Scientist: The target is a DUF1870 family protein from Alphaproteobacteria: MTPAEFRVLREGLGLAERDVSMLTLATETQIKMWERGSEPVPEREGGLVADLDREVERRLAEALVRAVSREEITLKLFKNAMDFKKAGPDMSPIPPMLAYRCHCALVGRLARALRRDGKTVDIVYS

The starting nanobody, numbered sequentially along its chain, is: EVQLVESGGGVVQPGRSLRLSCAASGFTFSSSVMHWVRQAPGKGLEWIGNILSDGDTFYNPSLKSLVTISRDDSTNTLYLQMNSLRAEDTAIYYCARTSLGFPVFEDEPLYDSWGKGTLVTVSS

Co-folded model of the target and the binder:
Amino acid sequence: MTPAEFRVLREGLGLAERDVSMLTLATETQIKMWERGSEPVPEREGGLVADLDREVERRLAEALVRAVSREEITLKLFKNAMDFKKAGPDMSPIPPMLAYRCHCALVGRLARALRRDGKTVDIVYS
Amino acid sequence: EVQLVESGGGVVQPGRSLRLSCAASGFTFSSSVMHWVRQAPGKGLEWIGNILSDGDTFYNPSLKSLVTISRDDSTNTLYLQMNSLRAEDTAIYYCARTSLGFPVFEDEPLYDSWGKGTLVTVSS
């Protein structure tokens, strides 16, 4: 995984360097060094971020199947992490501390995919 | 073939305690997020609280001091302990499972499985 690919994955999940630090147990300084190319991205830590992206993409695919018969779609976005946690969505195997950010990424990716398919899409707070 | 069966309801006097159970089958209970929800006569649904797969609990702030949610993953059973019951606690009590894949569409239910409920009547 290249430094640029690692950064694209992190930003595409809406993760701050602190979030990746919690996932990988690497320091924020190490993550900055990987992304600017000062050190190679370690295979294990890069794989952990890639696994999160793959899980969000799996959920996106499932949501797209549920949307096939819909022409007008309203998506729900939780306003903050606390409201998300109180609702208690099952985001396994995504770590709970990252689940809200992944939810936001999923909703954004889903809206773009549905609009590309010609559907009318609104996003509202839940 | 997901099944959720509540039990332990009945008529109780004010000030007493009651423990409700929810027997679960047809899914991996230990990895699921489970909720208790109630509906008083003529009222809408009121969320009581939940318990995550790791055992963390969250409660409706108005009920937090009166209720405790627990789970036994070895028997696939969810529990609601209610203390100092009041007349306003009269309701049908439901257990529910958070929808798998988390509903992102407005018209999708937050919970994909419900029990049929158990009636609790608090009367003097």

Colleague: Every structure and every effect on binding here is a computational prediction, not a measurement.

Scientist: The first trial is F58S, in the binder's CDR2, where the phenylalanine rests against target K85. Would it bind any differently from the starting design, our reference?

Colleague: Essentially no differently, by prediction. Serine keeps that contact and adds a hydrogen bond to K85, which may make up for the lost ring. The reference stays.

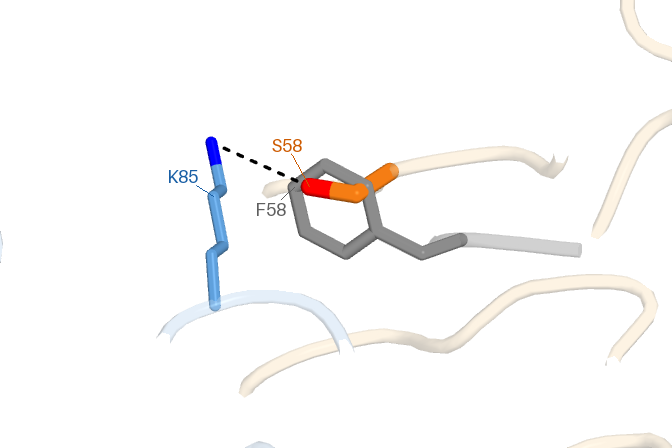
F58S beside target K85, with the old side chain gray, the new one orange and target residues blue. The close-ups each come from a single predicted structure, whose polar contacts are dashed; only those that persist from model to model count as bonds in the text.

Scientist: In CDR3, F105 nestles among target A63, R66, A67, R70, I73, L75 and L110. How is binding affected by F105Y?

Colleague: Predicted binding hardly moves. Tyrosine hydrogen-bonds to the A63 backbone and keeps the packing except at A67. This largely hydrophobic pocket seems to accept either ring, and F105 stays.

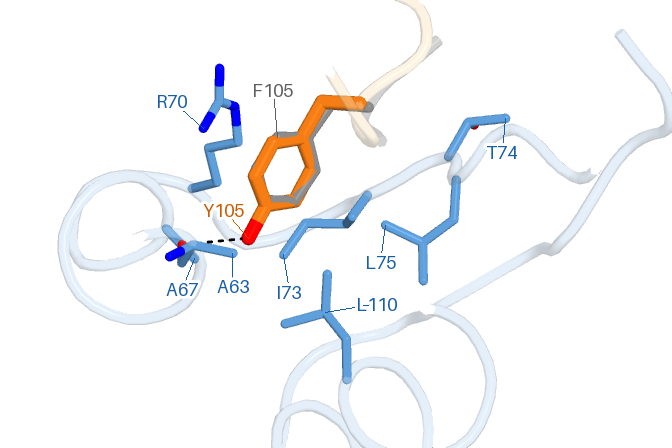
F105Y among target A63, A67, R70, I73, L75 and L110.

Scientist: F58Y+G101H alters the ring against target K85 and a CDR3 glycine that grazes target R59, R66 and D90. Does it improve recognition?

Colleague: No, modelled recognition is about the same, so neither change is kept. Tyrosine still lies against K85, and histidine only brushes R66. Binder F102 gains a backbone hydrogen bond to R66 and contact with target L106, without evident benefit.

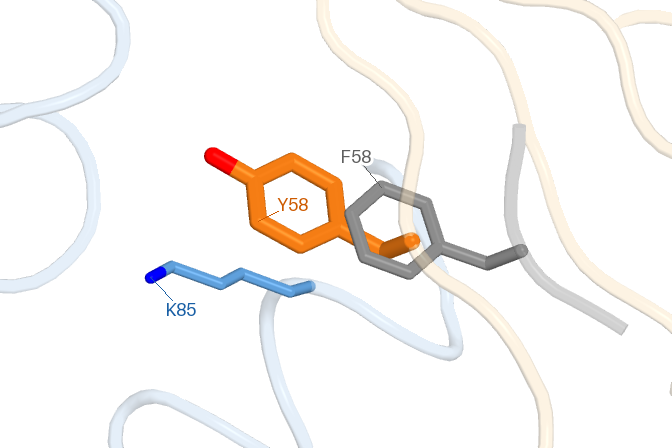
F58Y beside target K85.

Scientist: H35, in CDR1, hydrogen-bonds to the backbone of target A87. What is the expected outcome of H35N?

Colleague: Probably unchanged binding. Asparagine makes no lasting contact, while binder F102 trades target F84, P89 and H103 for R59 and L106. The histidine's bond appears dispensable, though the reference keeps it.

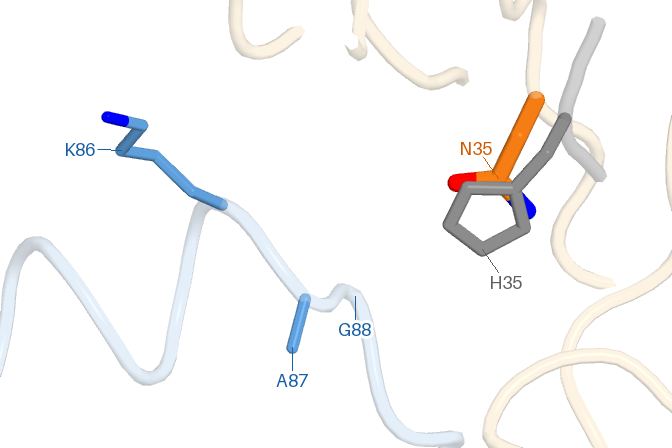
H35N near target K86, A87 and G88.

Scientist: Binder N50 and T98 hydrogen-bond to the target backbone at K86 and G88, respectively. Binder V104 pairs backbones with target K76 and touches target L106 and L110. After N50L+T98L+V104W, is binding more or less avid?

Colleague: Less avid, the prediction says, and the changes are dropped. The binder cannot be placed reliably, so there are no contacts to interpret. Leucine side chains cannot form those hydrogen bonds, and tryptophan may be too bulky, but no single change can be blamed.

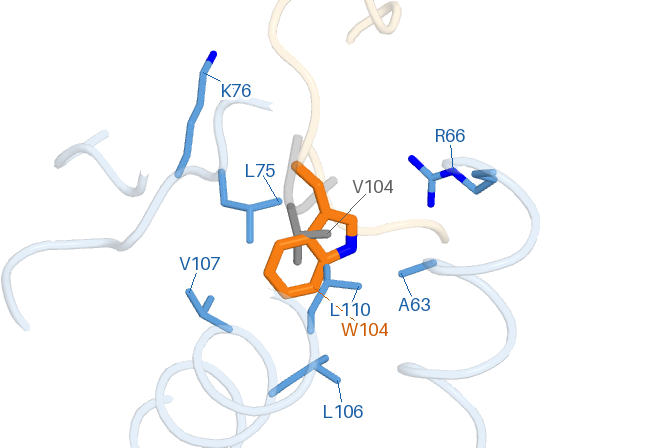
V104W with target K76, L106, V107, L110 and their neighbors.

Scientist: Binder L52 has no stable contact, while E106 lies against target T74 and pairs with its backbone. Tell me if L52H+E106V compromises binding.

Colleague: It doesn't; predicted binding strengthens, and this becomes the reference. H52 has no stable contact either, V106 keeps the T74 interactions, and the backbone of binder F102 gains a hydrogen bond to target R66. Valine favors an extended backbone, which may suit pairing with a target strand, but either change could be responsible.

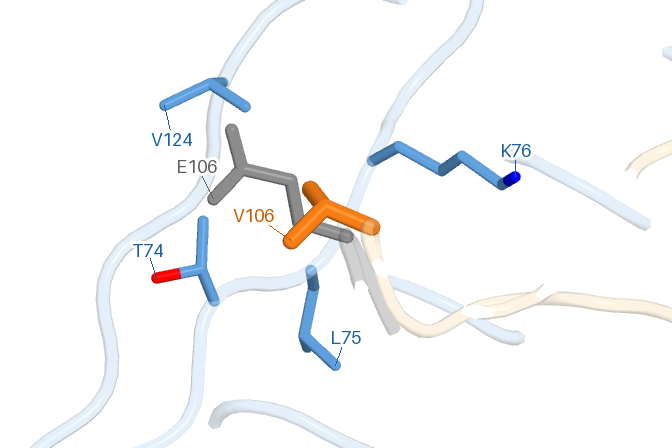
E106V beside target T74, L75, K76 and V124.

Scientist: V33, in CDR1, now only skims target G88. Would V33N bind any differently from the reference?

Colleague: Not appreciably, as computed. Asparagine hydrogen-bonds to the backbone of target G88 and P89, and binder N50 bonds to that of K86. The cost of stripping water from polar groups may cancel the gain. V33 stays.

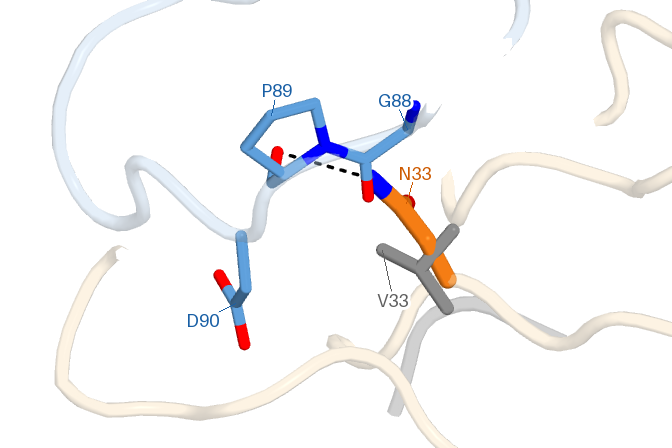
V33N near target G88, P89 and D90.

Scientist: Binder V106 runs alongside target T74, backbone to backbone. How does V106Y affect binding?

Colleague: It doesn't really, in the prediction. Tyrosine preserves the pairing and also reaches target V124. That suggests there is room for a ring but little reward for it, so valine remains.

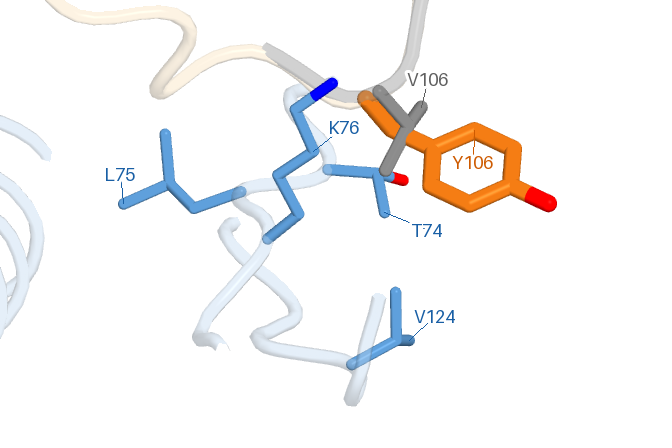
V106Y beside target T74, L75, K76 and V124.

Scientist: T98, in CDR3, hydrogen-bonds to the target's G88 backbone and presses against its P89 and D90. Does T98S improve recognition?

Colleague: Yes, predicted recognition improves, and S98 joins the reference. Serine keeps the bond but sheds the packing. Binder V33 now meets G88, and N50 and H52 bond to the target backbone at K86 and K85, although binder W47 loses its bond to K86 and binder L110 leaves target A87. Removing a methyl group may let this stretch of the target settle better against the binder.

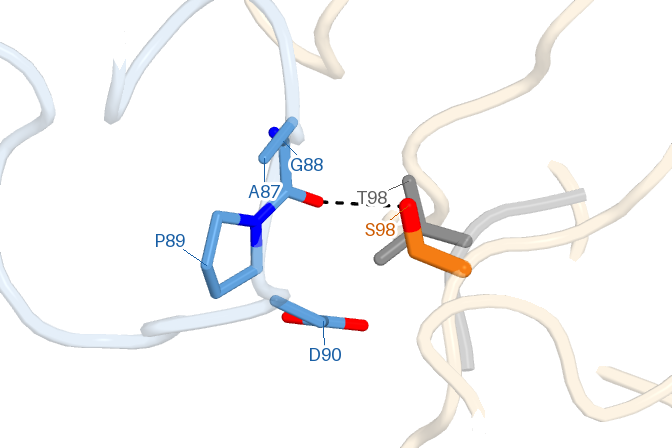
T98S beside target A87, G88, P89 and D90.

Scientist: Binder L100 makes only glancing contact with target R59 and D90. What should we expect from L100P?

Colleague: Probably improved binding, by the computation, so P100 is carried forward. Proline touches the same residues just as lightly, so contacts don't explain the gain. It may stiffen CDR3 in a shape that fits.

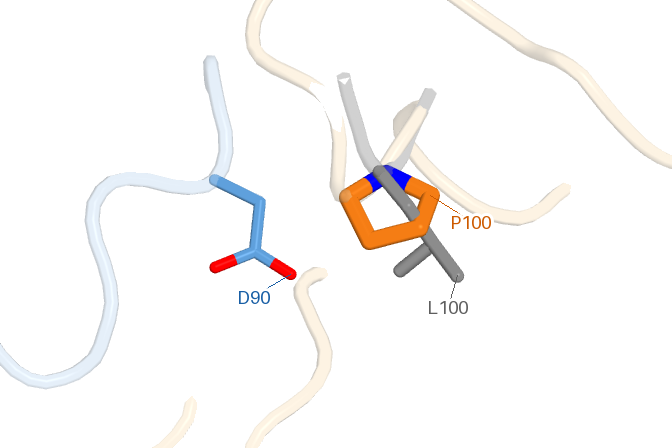
L100P near target D90.

Scientist: Binder S98 holds the backbone of target G88 by a hydrogen bond. After S98N, does the nanobody bind more or less avidly?

Colleague: Far less avidly, as modelled, and serine stays. Asparagine keeps the bond and presses on G88. Binder D56 gains a salt bridge with target K85, but binder D54 leaves target P96, and G101 loses its backbone bond to target R66. The larger side chain plausibly acts as a wedge in a tight spot.

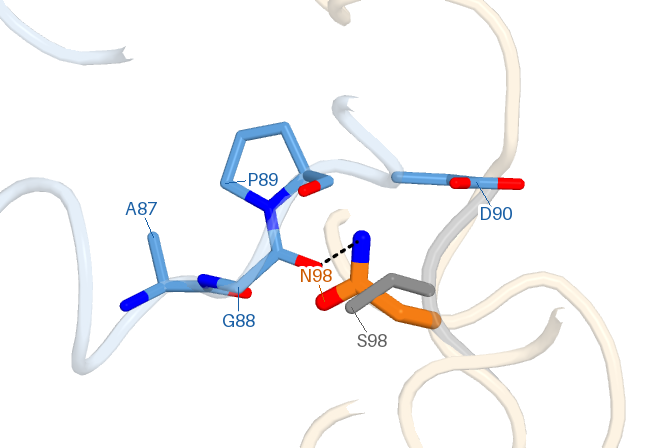
S98N beside target A87, G88, P89 and D90.

Scientist: Binder P100 grazes target R59 and D90, and V106 contacts target T74 and K76. Binder F102 sits against target P89, M91, H103 and L106, its backbone bonded to R66. Does P100F+F102A+V106E compromise binding?

Colleague: Yes, predicted binding weakens, and the reference stands. F100 rests on D90, A102 keeps only M91, and E106 retains valine's contacts. Binder S99 gains a backbone bond to D90, while G101 loses its bond to R66. Lost packing, lost rigidity or the added charge could each contribute.

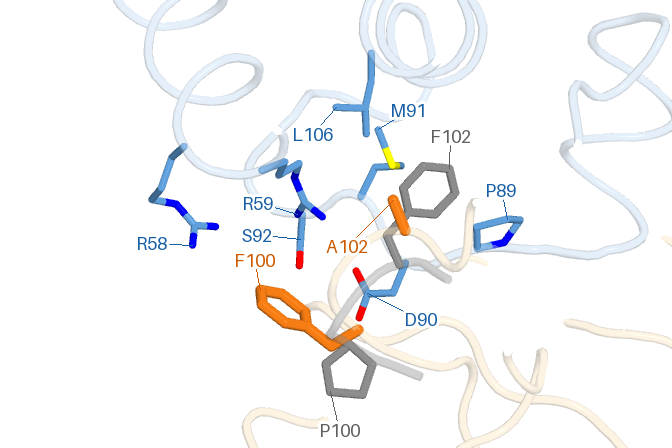
F102A and P100F near target R59, P89, D90, M91 and L106.

Scientist: Would P100F+V106E alone, replacing that same lightly touching proline and strand-paired valine, bind differently from the reference?

Colleague: Yes, it is predicted to bind more weakly too, so the loss doesn't require F102A. F100 merely brushes target D90 and S92, while E106 holds T74 but no longer packs against K76. Both changes may loosen the loop's shape, though their effects can't be separated. Neither is kept.

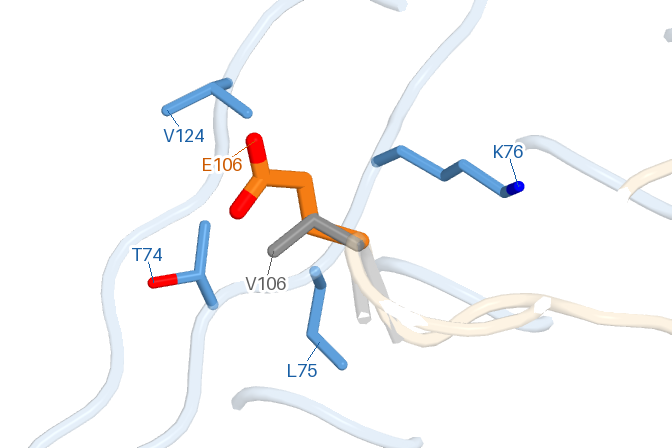
V106E beside target T74, L75, K76 and V124.

Scientist: Binder H52 now touches target K85 and bonds to its backbone, while S98 bonds to target G88. How is binding affected by reverting both, H52L+S98T?

Colleague: Very negatively, in the prediction, so the reference holds. Leucine scarcely reaches K85, and threonine keeps its bond while pressing on G88 and P89. Binder D54 loses target P96, and G101 and F102 lose their backbone bonds to target R66. This fits crowding at position 98, though losing the histidine's bond may also matter.

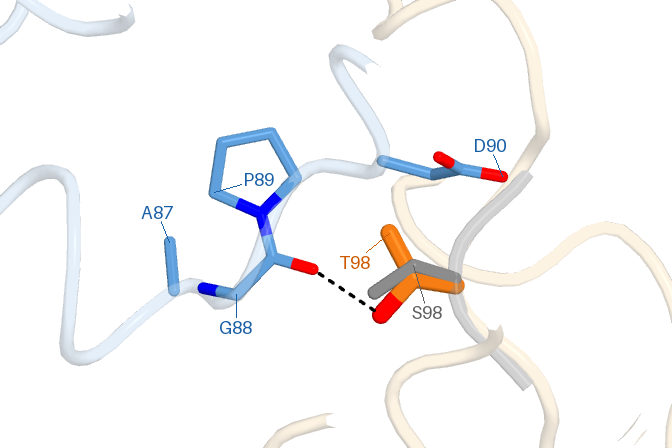
S98T beside target A87, G88, P89 and D90.

Scientist: Binder S31 skims target D90 and S92, and P103 skims target R66 and K76. F102 still bonds to R66 and lies against target P89, M91, H103 and L106. What is the expected outcome of S31R+F102S+P103Q?

Colleague: Binding is expected to improve, making this the reference. R31 only grazes target D90, S92 and P93. S102 hydrogen-bonds to target R59, and Q103 bonds to K76 and rests on P89. Binder V104 and E108 gain packing against target V107 and R66, respectively, while G101 loses its R66 bond and F105 its contact with target R70. Polar partners for the basic side chains may repay the lost ring, but the credit belongs to the three changes together.

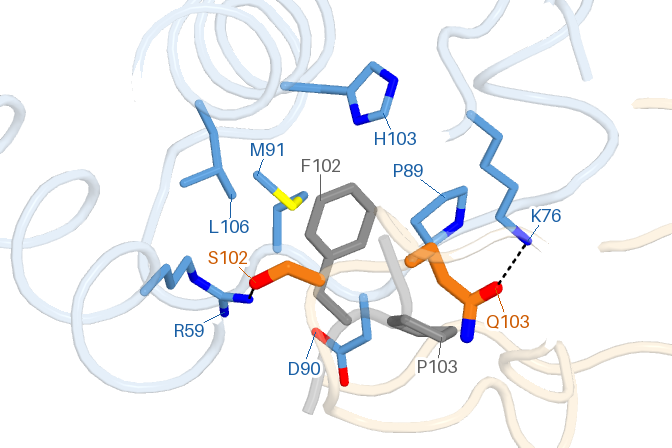
F102S and P103Q among target R59, K76, P89, M91, H103 and L106.

Scientist: Which design is best overall?

Colleague: That one, S31R+L52H+T98S+L100P+F102S+P103Q+E106V. It has a confidently modelled interface and is predicted to bind far better than the start. Its sequence is: EVQLVESGGGVVQPGRSLRLSCAASGFTFSRSVMHWVRQAPGKGLEWIGNIHSDGDTFYNPSLKSLVTISRDDSTNTLYLQMNSLRAEDTAIYYCARSSPGSQVFVDEPLYDSWGKGTLVTVSS

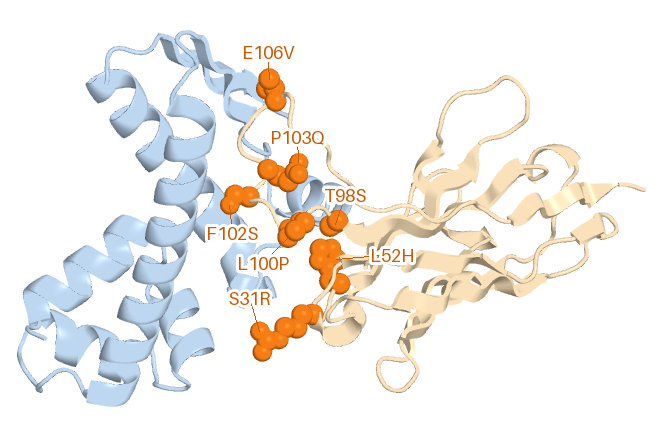
The final complex, with the target pale blue, the binder pale orange and side chains that differ from the start as orange spheres.

Scientist: So what does this target want from a binder?

Colleague: The predictions favor a CDR3 that pairs with the target strand at T74 and K76, here through binder V106 and V104. Between them, either phenylalanine or tyrosine at 105 fills the hydrophobic pocket, and binder D107 and E108 form salt bridges with target R70 and R66. Proline is favored at binder position 100. Polar residues at 102 and 103 do well facing target R59 and K76, at least alongside S31R.

Along target K85 to G88, the predictions favor side chains that hydrogen-bond to the backbone: binder N50, H52 and especially the small S98. They argue against threonine or asparagine at 98, and against the combinations N50L+T98L+V104W and P100F+V106E. Extra contacts at binder positions 33, 58, 105 or 106 bring no clear predicted gain, so fit appears to matter more than simply adding interactions.